Client: The target is a DUF1064 domain-containing protein from a marine sediment metagenome, possibly just one domain of it.

Target sequence: MNKYGAVRTFSALCGRQFDSKAEMRRAEELALMEKGDLIMDLEYQVKFVLCAKPRITITVDFKYYDCEKRLKVHEDVKGILTRDFRTKMAWLEQLHGIQVILSGNQDKLWKGY

Starting antibody Fv, numbered sequentially along each chain: VH: EVQLVESGGGLVQPGGSLRLSCAASEFTFDMYAMSWVRQAPGKGLEWVSVIYPTGRSDYADSVKGRFTISRDNSKNTLYLQMNSLRAEDTGVYYCARNEKRVFAYWGQGTLVTVSS VL: DIQMTQSPSSLSASVGDRVTITCQASQDISNYLNWYQQKPGKAPKLLIFDATSLQTGVPSRFSASGSGTDFTFTISSLQPEDIATYYCHQSDDLPFTFGQGTRLEIK

Predicted structure:
């Protein structure tokens, strides 16, 4: 058992805390994929400014390069997909051409129901 | 410490075949991509092929269609099947473990000579 | 394919000299540039990865700098055991490619 100050949400493999066990589990999976050269340039909690005034942002859980598909991936682990987040994802796509992939380990809701 | 030991090199005629092996130890073999890198006599280094933990592989154009990289994770062994060998394939073949696409660990190499 | 051009091809220097080797990429490779040492009859040994990071166990007289397309490798005070051929290697995109090498000799 790994014990740190923020117990259970801290990942020794990733060297950081996560907001949920689902996010941490996916982060560790991605970190192992990076070790195995399946992806590269893994980043966590990637922030985009959608509007400067008023200030509106979206934070995406993960960004990485998929070495097989040769493309950048922006991925977010969501338990509940709020209307606010869906609006921000559409906004991000309009501004930058970025489509956020939604993932969750056990729930079809991540496929954009 | 990481150990990589190549074997299977030798003398072969053009058009012939040869299978190289690399025995790996002292690390979790199935978590890493593995590469073959070769060096012609008196020449520089050339990446040949990589195999990923998933079993997917990539090849240099010069060997594509003739060489097949494979791995047996139960035996901690990397393979390179070389078919339709040419004189320009002559060289020392190194087994390397990739670490974020960098070759931090190398075997001592095995010599392949393709000669008429 | 990303072509790596190394300079010089060979180099003679005295013990204690500062030695500099350069490597140029045909396109921007960010910091995905690595340096290897190969002694005669031996496998290459990684010295520096990600343009500037010293591999564990490598003496501090070895250093490197650069990003993008232009990279520099330096031995601050040449030692007799540094006789080798040195290679740069780009790890940005497949196929991975190496420079042609720099053969270093002691005067």
């Amino acid at each position: 058992m790994n014990k740190y100050g923020a117990v259970r949400t801290f990942s020794a493999l990733c060297g950081r805390q996560f907001d949920s066990k689902a996010e941490m589990r996916r982060a560790e999976e991605l970190a192992l994929m990076e070790k195995g050269d399946l992806i590269m340039d893994l980043e966590y909690q990637v922030k985009f400014v959608l509007c400067a005034k008023p200030r509106i942002t979206i934070t995406v859980d993960f960004k990485y390069y998929d070495c097989e598909k040769r493309l950048k991936v922006h991925e977010d682990v969501k338990g509940i997909l709020t209307r606010d987040f869906r609006t921000k994802m559409a906004w991000l796509e309009q501004l930058h051409g970025i489509q956020v992939i939604l993932s969750g380990n056990q729930d079809k809701l991540w496929k954009g129901y | 410490e990481v150990q990589l030991v190549e074997s299977g090199g030798g003398l072969v005629q053009p058009g012939g075949s040869l299978r190289l092996s690399c025995a790996a130890s002292e690390f979790t073999f199935d978590m890493y991509a593995m590469s073959w890198v070769r060096q012609a006599p008196g020449k520089g280094l050339e990446w040949v092929s990589v195999i990923y933990p998933t079993g997917r592989s990539d090849y240099a154009d010069s060997v594509k269609g003739r060489f097949t990289i494979s791995r047996d994770n139960s035996k901690n062994t990397l393979y390179l099947q070389m078919n339709s060998l040419r004189a320009e394939d002559t060289g020392v073949y190194y087994c390397a473990r990739n670490e974020k696409r960098v070759f931090a660990y190398w075997g001592q190499g095995t010599l392949v000579t393709v000669s008429s | 394919d990303i072509q790596m051009t190394q300079s010089p091809s060979s180099l003679s220097a005295s013990v204690g000299d500062r030695v500099t080797i350069t490597c140029q990429a045909s396109q921007d490779i960010s910091n995905y540039l690595n340096w290897y040492q190969q002694k005669p009859g031996k496998a290459p040994k990684l010295l520096i990865f990600d343009a500037t990071s010293l591999q564990t166990g490598v003496p501090s007289r070895f250093s490197a700098s650069g990003s993008g397309t232009d990279f520099t490798f330096t031995i601050s005070s040449l030692q007799p055991e540094d006789i080798a051929t040195y290679y740069c290697h780009q790890s940005d995109d497949l196929p991975f490619t190496f420079g042609q090498g720099t053969r270093l000799e002691i005067k």

Consultant: All structures and outcomes here come from computer predictions, not measurements.

Client: In the first round, would heavy Y32->E/light D93->Y make a stronger or weaker candidate? Heavy Y32 rests against target K35, and light D93 forms a salt bridge with target R70.

Consultant: Much weaker, the prediction suggests, so the starting design remains the incumbent. No reliable pose emerges. Tyrosine cannot replace aspartate's charge beside R70, which may matter, but either substitution could be responsible.

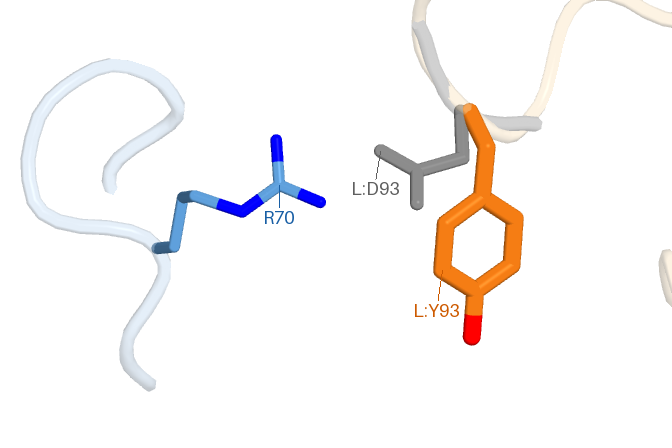
Light D93->Y overlaid on the earlier pose near target R70, with the old side chain gray, the new one orange and the target blue. In every panel, a dashed line is a polar contact in that particular model; a bond that most other predictions lack is treated as absent in the text.

Client: Would the antibody bind better or worse after heavy M31->I/light D92->Y? Heavy M31 grazes target L32, K35 and G36, while light D92 grazes target M40.

Consultant: Better, as modelled, and both substitutions carry forward. Heavy I31 only brushes K35 and G36, and light Y92 only brushes M40. An aromatic ring may suit methionine better than a carboxylate does, but such faint contacts hardly explain the gain.

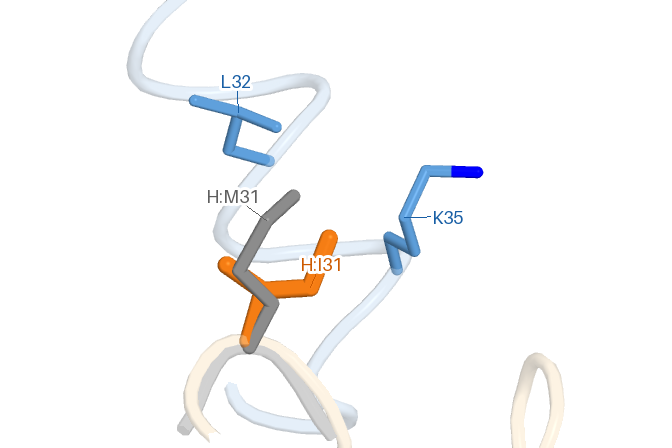
Heavy M31->I beside target L32 and K35.

Client: How would heavy T54->L/light D93->E change engagement? Heavy T54 lies against target L38, and light D93 pairs with target R70.

Consultant: Predicted engagement weakens sharply, with no convincing pose, and the incumbent stays. Leucine is bulkier than threonine, and glutamate reaches farther than aspartate. Either might overfill a closely fitted spot.

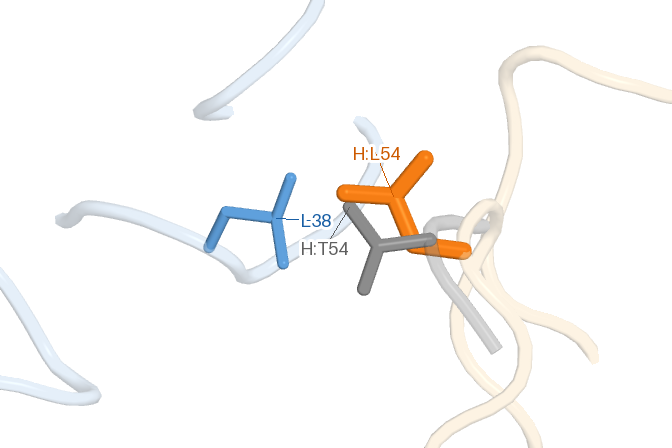
Heavy T54->L overlaid on the earlier pose near target L38.

Client: Help me understand how heavy Y32->M alone affects recognition. The tyrosine sits against target K35.

Consultant: Recognition is predicted to improve, making this the new incumbent. Heavy M32 still contacts K35. Heavy E99 now forms a salt bridge with that lysine, and heavy K100 adds packing and a backbone-to-backbone hydrogen bond to it. The slimmer, flexible methionine plausibly lets CDR-H3 settle closer to the target's helix.

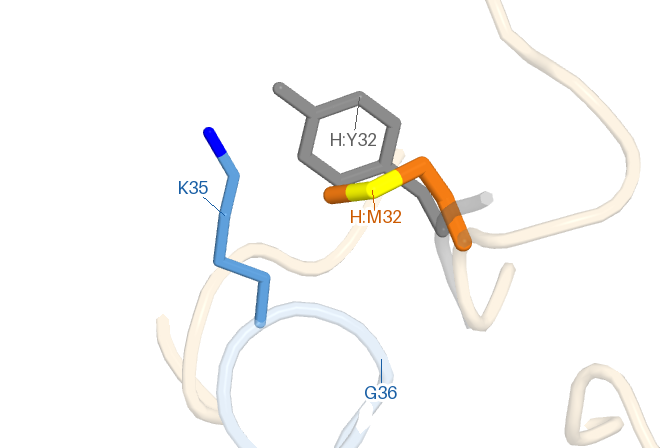
Heavy Y32->M beside target K35 and G36.

Client: Tell me plainly whether heavy N98->S/heavy K100->F helps or harms. Heavy N98 hydrogen-bonds to target D37. Heavy K100 lies along target E34 and K35, salt-bridges E34, and makes backbone hydrogen bonds to K35 and D37.

Consultant: It harms predicted binding badly, so neither is kept. Heavy S98 still bonds to D37, heavy F100 retains the packing and backbone bonds, and heavy E99 gains packing against K35. The E34 salt bridge disappears, a possible cost, though this pair cannot separate that from the serine's effect.

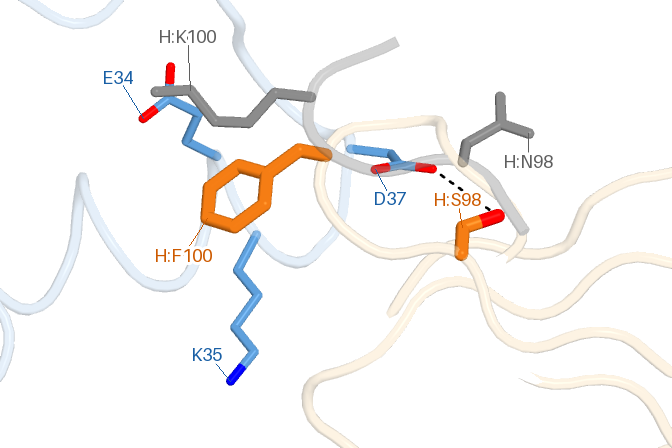
Heavy K100->F and heavy N98->S with target E34, K35 and D37.

Client: How does heavy A104->I/light Y32->K stack up against the incumbent? Heavy A104 has no lasting target contact. Light Y32 touches target M40 and D41, hydrogen-bonding to D41's side chain and backbone.

Consultant: Roughly level in the prediction, so the incumbent holds. Heavy I104 makes no lasting contact either. Light K32 stays against M40 and trades the hydrogen bonds for a salt bridge with D41. Packing grows at target C67, M40 and R70, but heavy P53 and T54 leave target L38, and heavy E99 loses its salt bridge. These shifts may cancel.

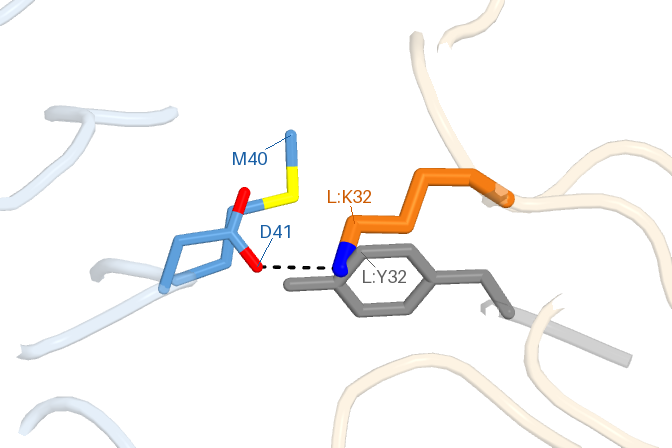
Light Y32->K beside target M40 and D41.

Client: Would heavy N98->S by itself, altering the hydrogen-bond partner of target D37, make a stronger or weaker candidate?

Consultant: Weaker, according to the prediction, and it is dropped. Serine keeps the hydrogen bond, so the contacts offer no clear explanation. Asparagine's longer amide may simply fit D37 better.

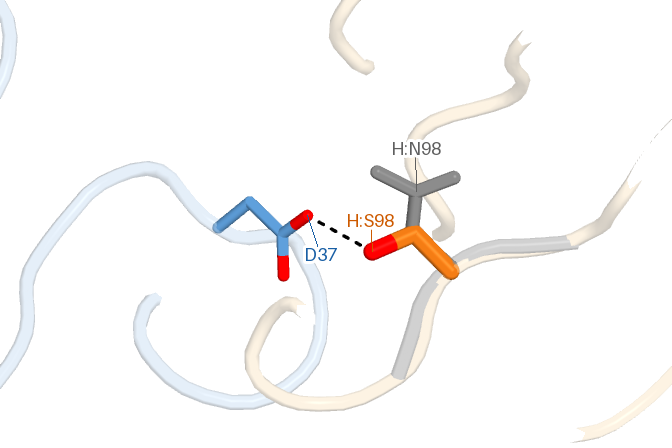
Heavy N98->S beside target D37.

Client: Is binding better or worse after heavy P53->A/heavy E99->A? Heavy P53 nestles against target G36 and L38, and heavy E99 salt-bridges target K35.

Consultant: Far worse, as computed, and the incumbent stands. Heavy A53 has no steady hold on the target, and heavy A99 merely skims K35 and D37. Packing and a charge pair vanish together, and removing proline may also loosen CDR-H2.

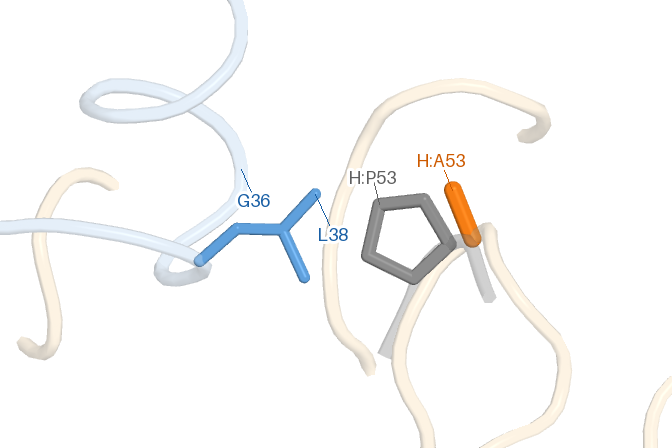
Heavy P53->A near target G36 and L38.

Client: What would heavy Y52->H/heavy R101->K do to engagement? Heavy Y52 covers target D37 and L38. Heavy R101 touches target D37 and M40, with a backbone hydrogen bond to D37.

Consultant: Modelled engagement falls steeply, leaving no trustworthy pose, so both are discarded. Histidine offers a smaller ring, and lysine keeps the charge without arginine's broad, flat tip. Shape may matter around D37, though I cannot say which substitution costs more.

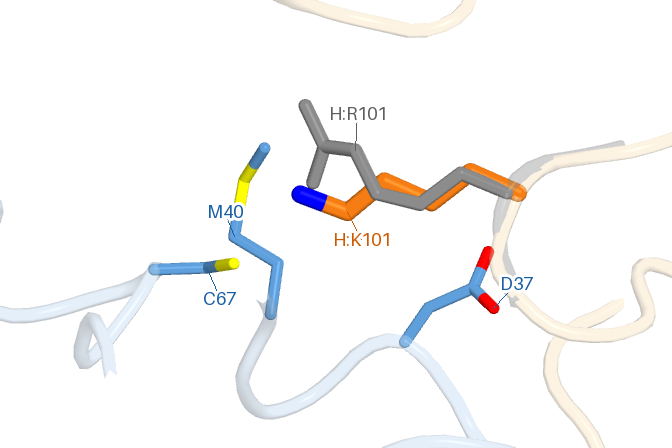
Heavy R101->K overlaid on the earlier pose near target D37, M40 and C67.

Client: How does heavy P53->S/heavy R56->K/heavy R101->D affect recognition? Heavy P53 meets target G36 and L38, heavy R56 packs and salt-bridges with target E68, and heavy R101 meets target D37 and M40.

Consultant: Predicted recognition suffers severely, the pose is uncertain, and nothing carries forward. Aspartate would put negative charge near D37, which is a plausible problem, but the other two substitutions also disturb contact points.

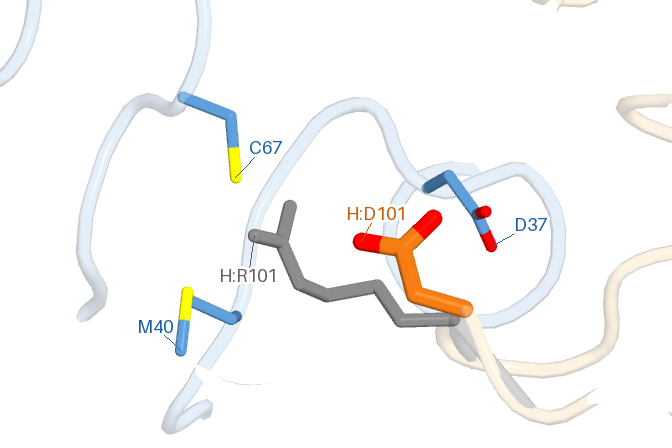
Heavy R101->D overlaid on the earlier pose near target D37, M40 and C67.

Client: Does heavy Y52->Q/heavy R56->E/light Y32->R help or harm? The original residues contact target D37 and L38, target E68, and target M40 and D41, respectively.

Consultant: It harms expected binding greatly, and the incumbent remains. No dependable pose appears. Glutamate at heavy 56 could repel E68, and glutamine removes the ring over L38. Light R32 cannot be judged separately in that company.

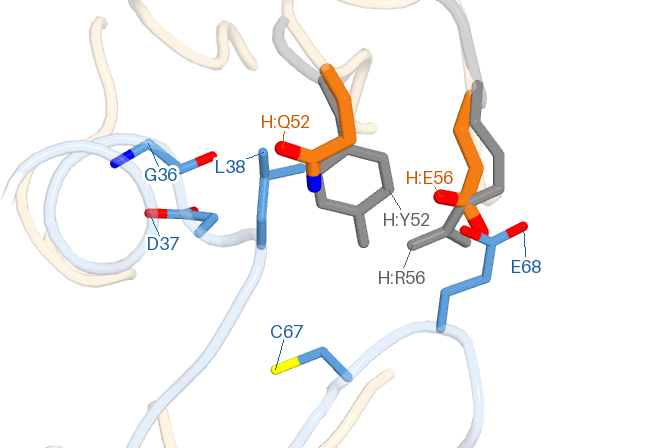
Heavy Y52->Q and heavy R56->E overlaid on the earlier pose near target G36, D37, L38, C67 and E68.

Client: Where does heavy N98->S/heavy K100->F/light Y32->K stand against the incumbent? Heavy N98 bonds to target D37, heavy K100 engages target E34, K35 and D37, and light Y32 engages target M40 and D41.

Consultant: About even, as modelled, so the incumbent is retained. Heavy S98 and F100 behave as before, while light K32 salt-bridges D41. Heavy R101 gains a hydrogen bond to D37's backbone and packing on target C67, light Y92 settles against M40, and heavy P53 leaves target L38. The two heavy substitutions fare far worse without light K32, so the lysine appears to compensate here, perhaps through its new charge pair.

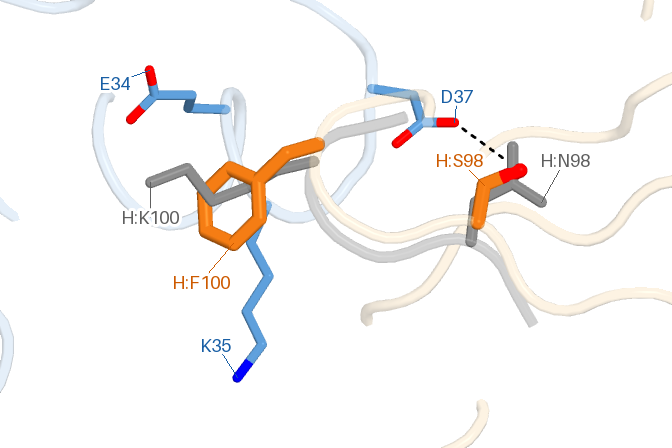
Heavy K100->F and heavy N98->S with target E34, K35 and D37.

Client: Would heavy R56->Q give a stronger or weaker candidate? The arginine lies against target E68 and salt-bridges it.

Consultant: Much weaker by prediction, and it is set aside. Glutamine still touches E68 and hydrogen-bonds to it, but lacks the charge. Heavy K100 also loses its packing and backbone bond with target K35. This single substitution suggests that the salt bridge helps seat the wider interface.

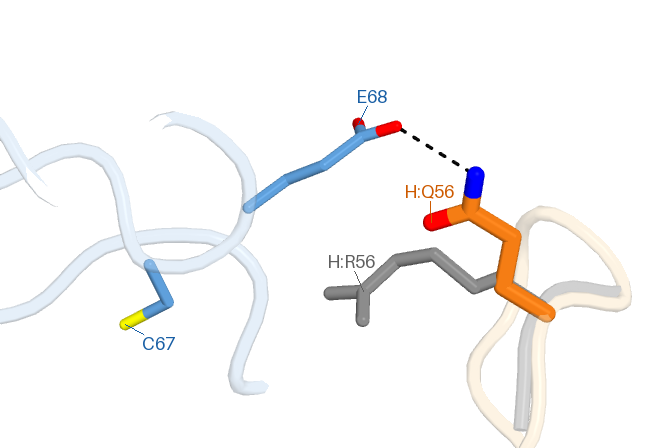
Heavy R56->Q near target C67 and E68.

Client: Would binding be better or worse after heavy S57->T/heavy K100->Y/light Y32->K? Heavy S57 has no steady target contact, heavy K100 engages target E34, K35 and D37, and light Y32 engages target M40 and D41.

Consultant: Better, the prediction says, and all three enter the incumbent. Heavy T57 still makes no steady contact. Heavy Y100 keeps the packing and backbone bonds without the E34 salt bridge, and light K32 pairs with D41. Heavy R101 adds packing on target C67, light Y92 on M40, and light D93 on target R70. Heavy P53 leaves target L38, and heavy E99 loses its bridge to K35. Heavy 100 apparently needs no charge in this setting, although no one substitution can claim the gain.

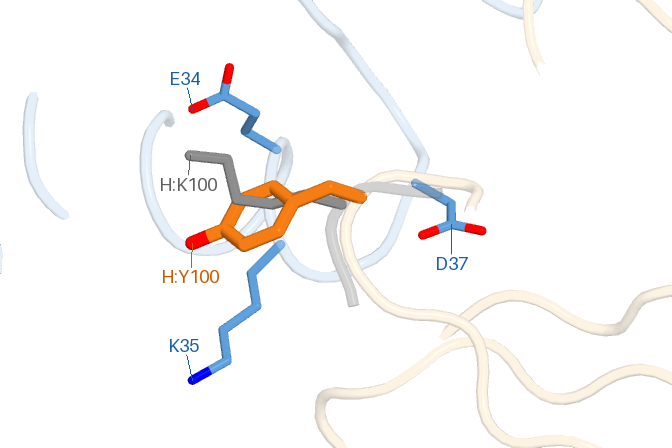
Heavy K100->Y with target E34, K35 and D37.

Client: How would heavy N98->R/light D93->E/light L94->I alter engagement? Heavy N98 touches and hydrogen-bonds to target D37. Light D93 packs and salt-bridges with target R70, which light L94 just brushes.

Consultant: Computed engagement drops heavily, so the incumbent stays. Heavy R98 packs against D37 and forms a salt bridge, but light E93 and I94 lose steady target contact, and light Y92 slips off target M40. The new charge pair seemingly cannot make up for CDR-L3 letting go.

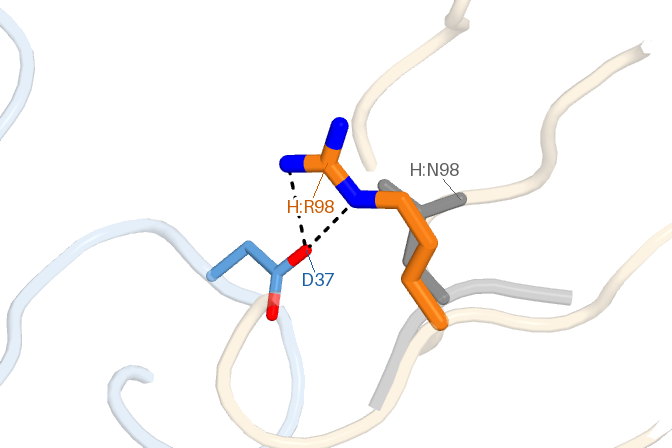
Heavy N98->R beside target D37.

Client: What does heavy M32->D/light Y92->I mean for recognition? Heavy M32 rests on target K35, and light Y92 on target M40.

Consultant: Recognition is predicted to suffer, and neither is adopted. Heavy D32 and E99 both salt-bridge K35, but the positive heavy R97 also ends up near that lysine. Light I92 scarcely reaches M40, and light D93 loses its packing on target R70. Lost packing and like-charge repulsion may outweigh the added attraction.

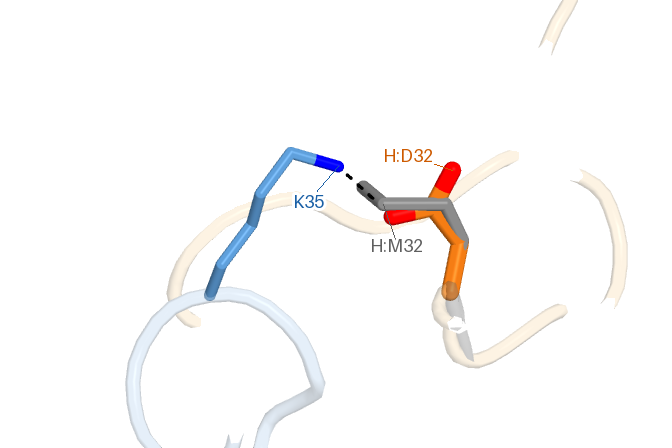
Heavy M32->D near target K35, with the earlier antibody overlaid on the new pose.

Client: Which design is best overall?

Consultant: The one carrying heavy M31->I/heavy Y32->M/heavy S57->T/heavy K100->Y/light Y32->K/light D92->Y. It is predicted to bind far better than the starting design, with a confidently modelled interface.

Its sequence: VH: EVQLVESGGGLVQPGGSLRLSCAASEFTFDIMAMSWVRQAPGKGLEWVSVIYPTGRTDYADSVKGRFTISRDNSKNTLYLQMNSLRAEDTGVYYCARNEYRVFAYWGQGTLVTVSS VL: DIQMTQSPSSLSASVGDRVTITCQASQDISNKLNWYQQKPGKAPKLLIFDATSLQTGVPSRFSASGSGTDFTFTISSLQPEDIATYYCHQSYDLPFTFGQGTRLEIK

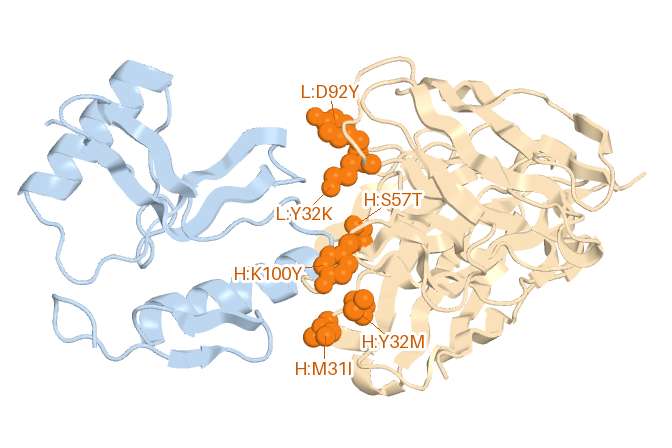
The final complex, with the target pale blue, the antibody pale orange and side chains that differ from the start as orange spheres.

Client: What does this target want from a binder?

Consultant: The predictions favor a close fit around the target's D37 and L38 loop. Heavy A33, Y52, N98 and R101 surround D37, heavy Y52 and T54 cover L38, and heavy P53 meets neighboring G36. Along the target's helix, they favor flexible methionine at heavy 32 against K35, and accommodate tyrosine at heavy 100, which packs on E34 and K35 while keeping its backbone hydrogen bonds.

They also favor matched charges: heavy R56 with target E68, light K32 with target D41, and light D93 with target R70, with light Y92 lying against target M40 nearby.

The clearest things to avoid are neutralizing heavy R56 and shortening heavy N98 to serine, since each lowers predicted binding on its own. Replacing heavy Y52, P53, T54 or R101, or light D93, also looks risky, though that evidence comes only from combinations. Extra salt bridges are not enough in these predictions when packing elsewhere is lost.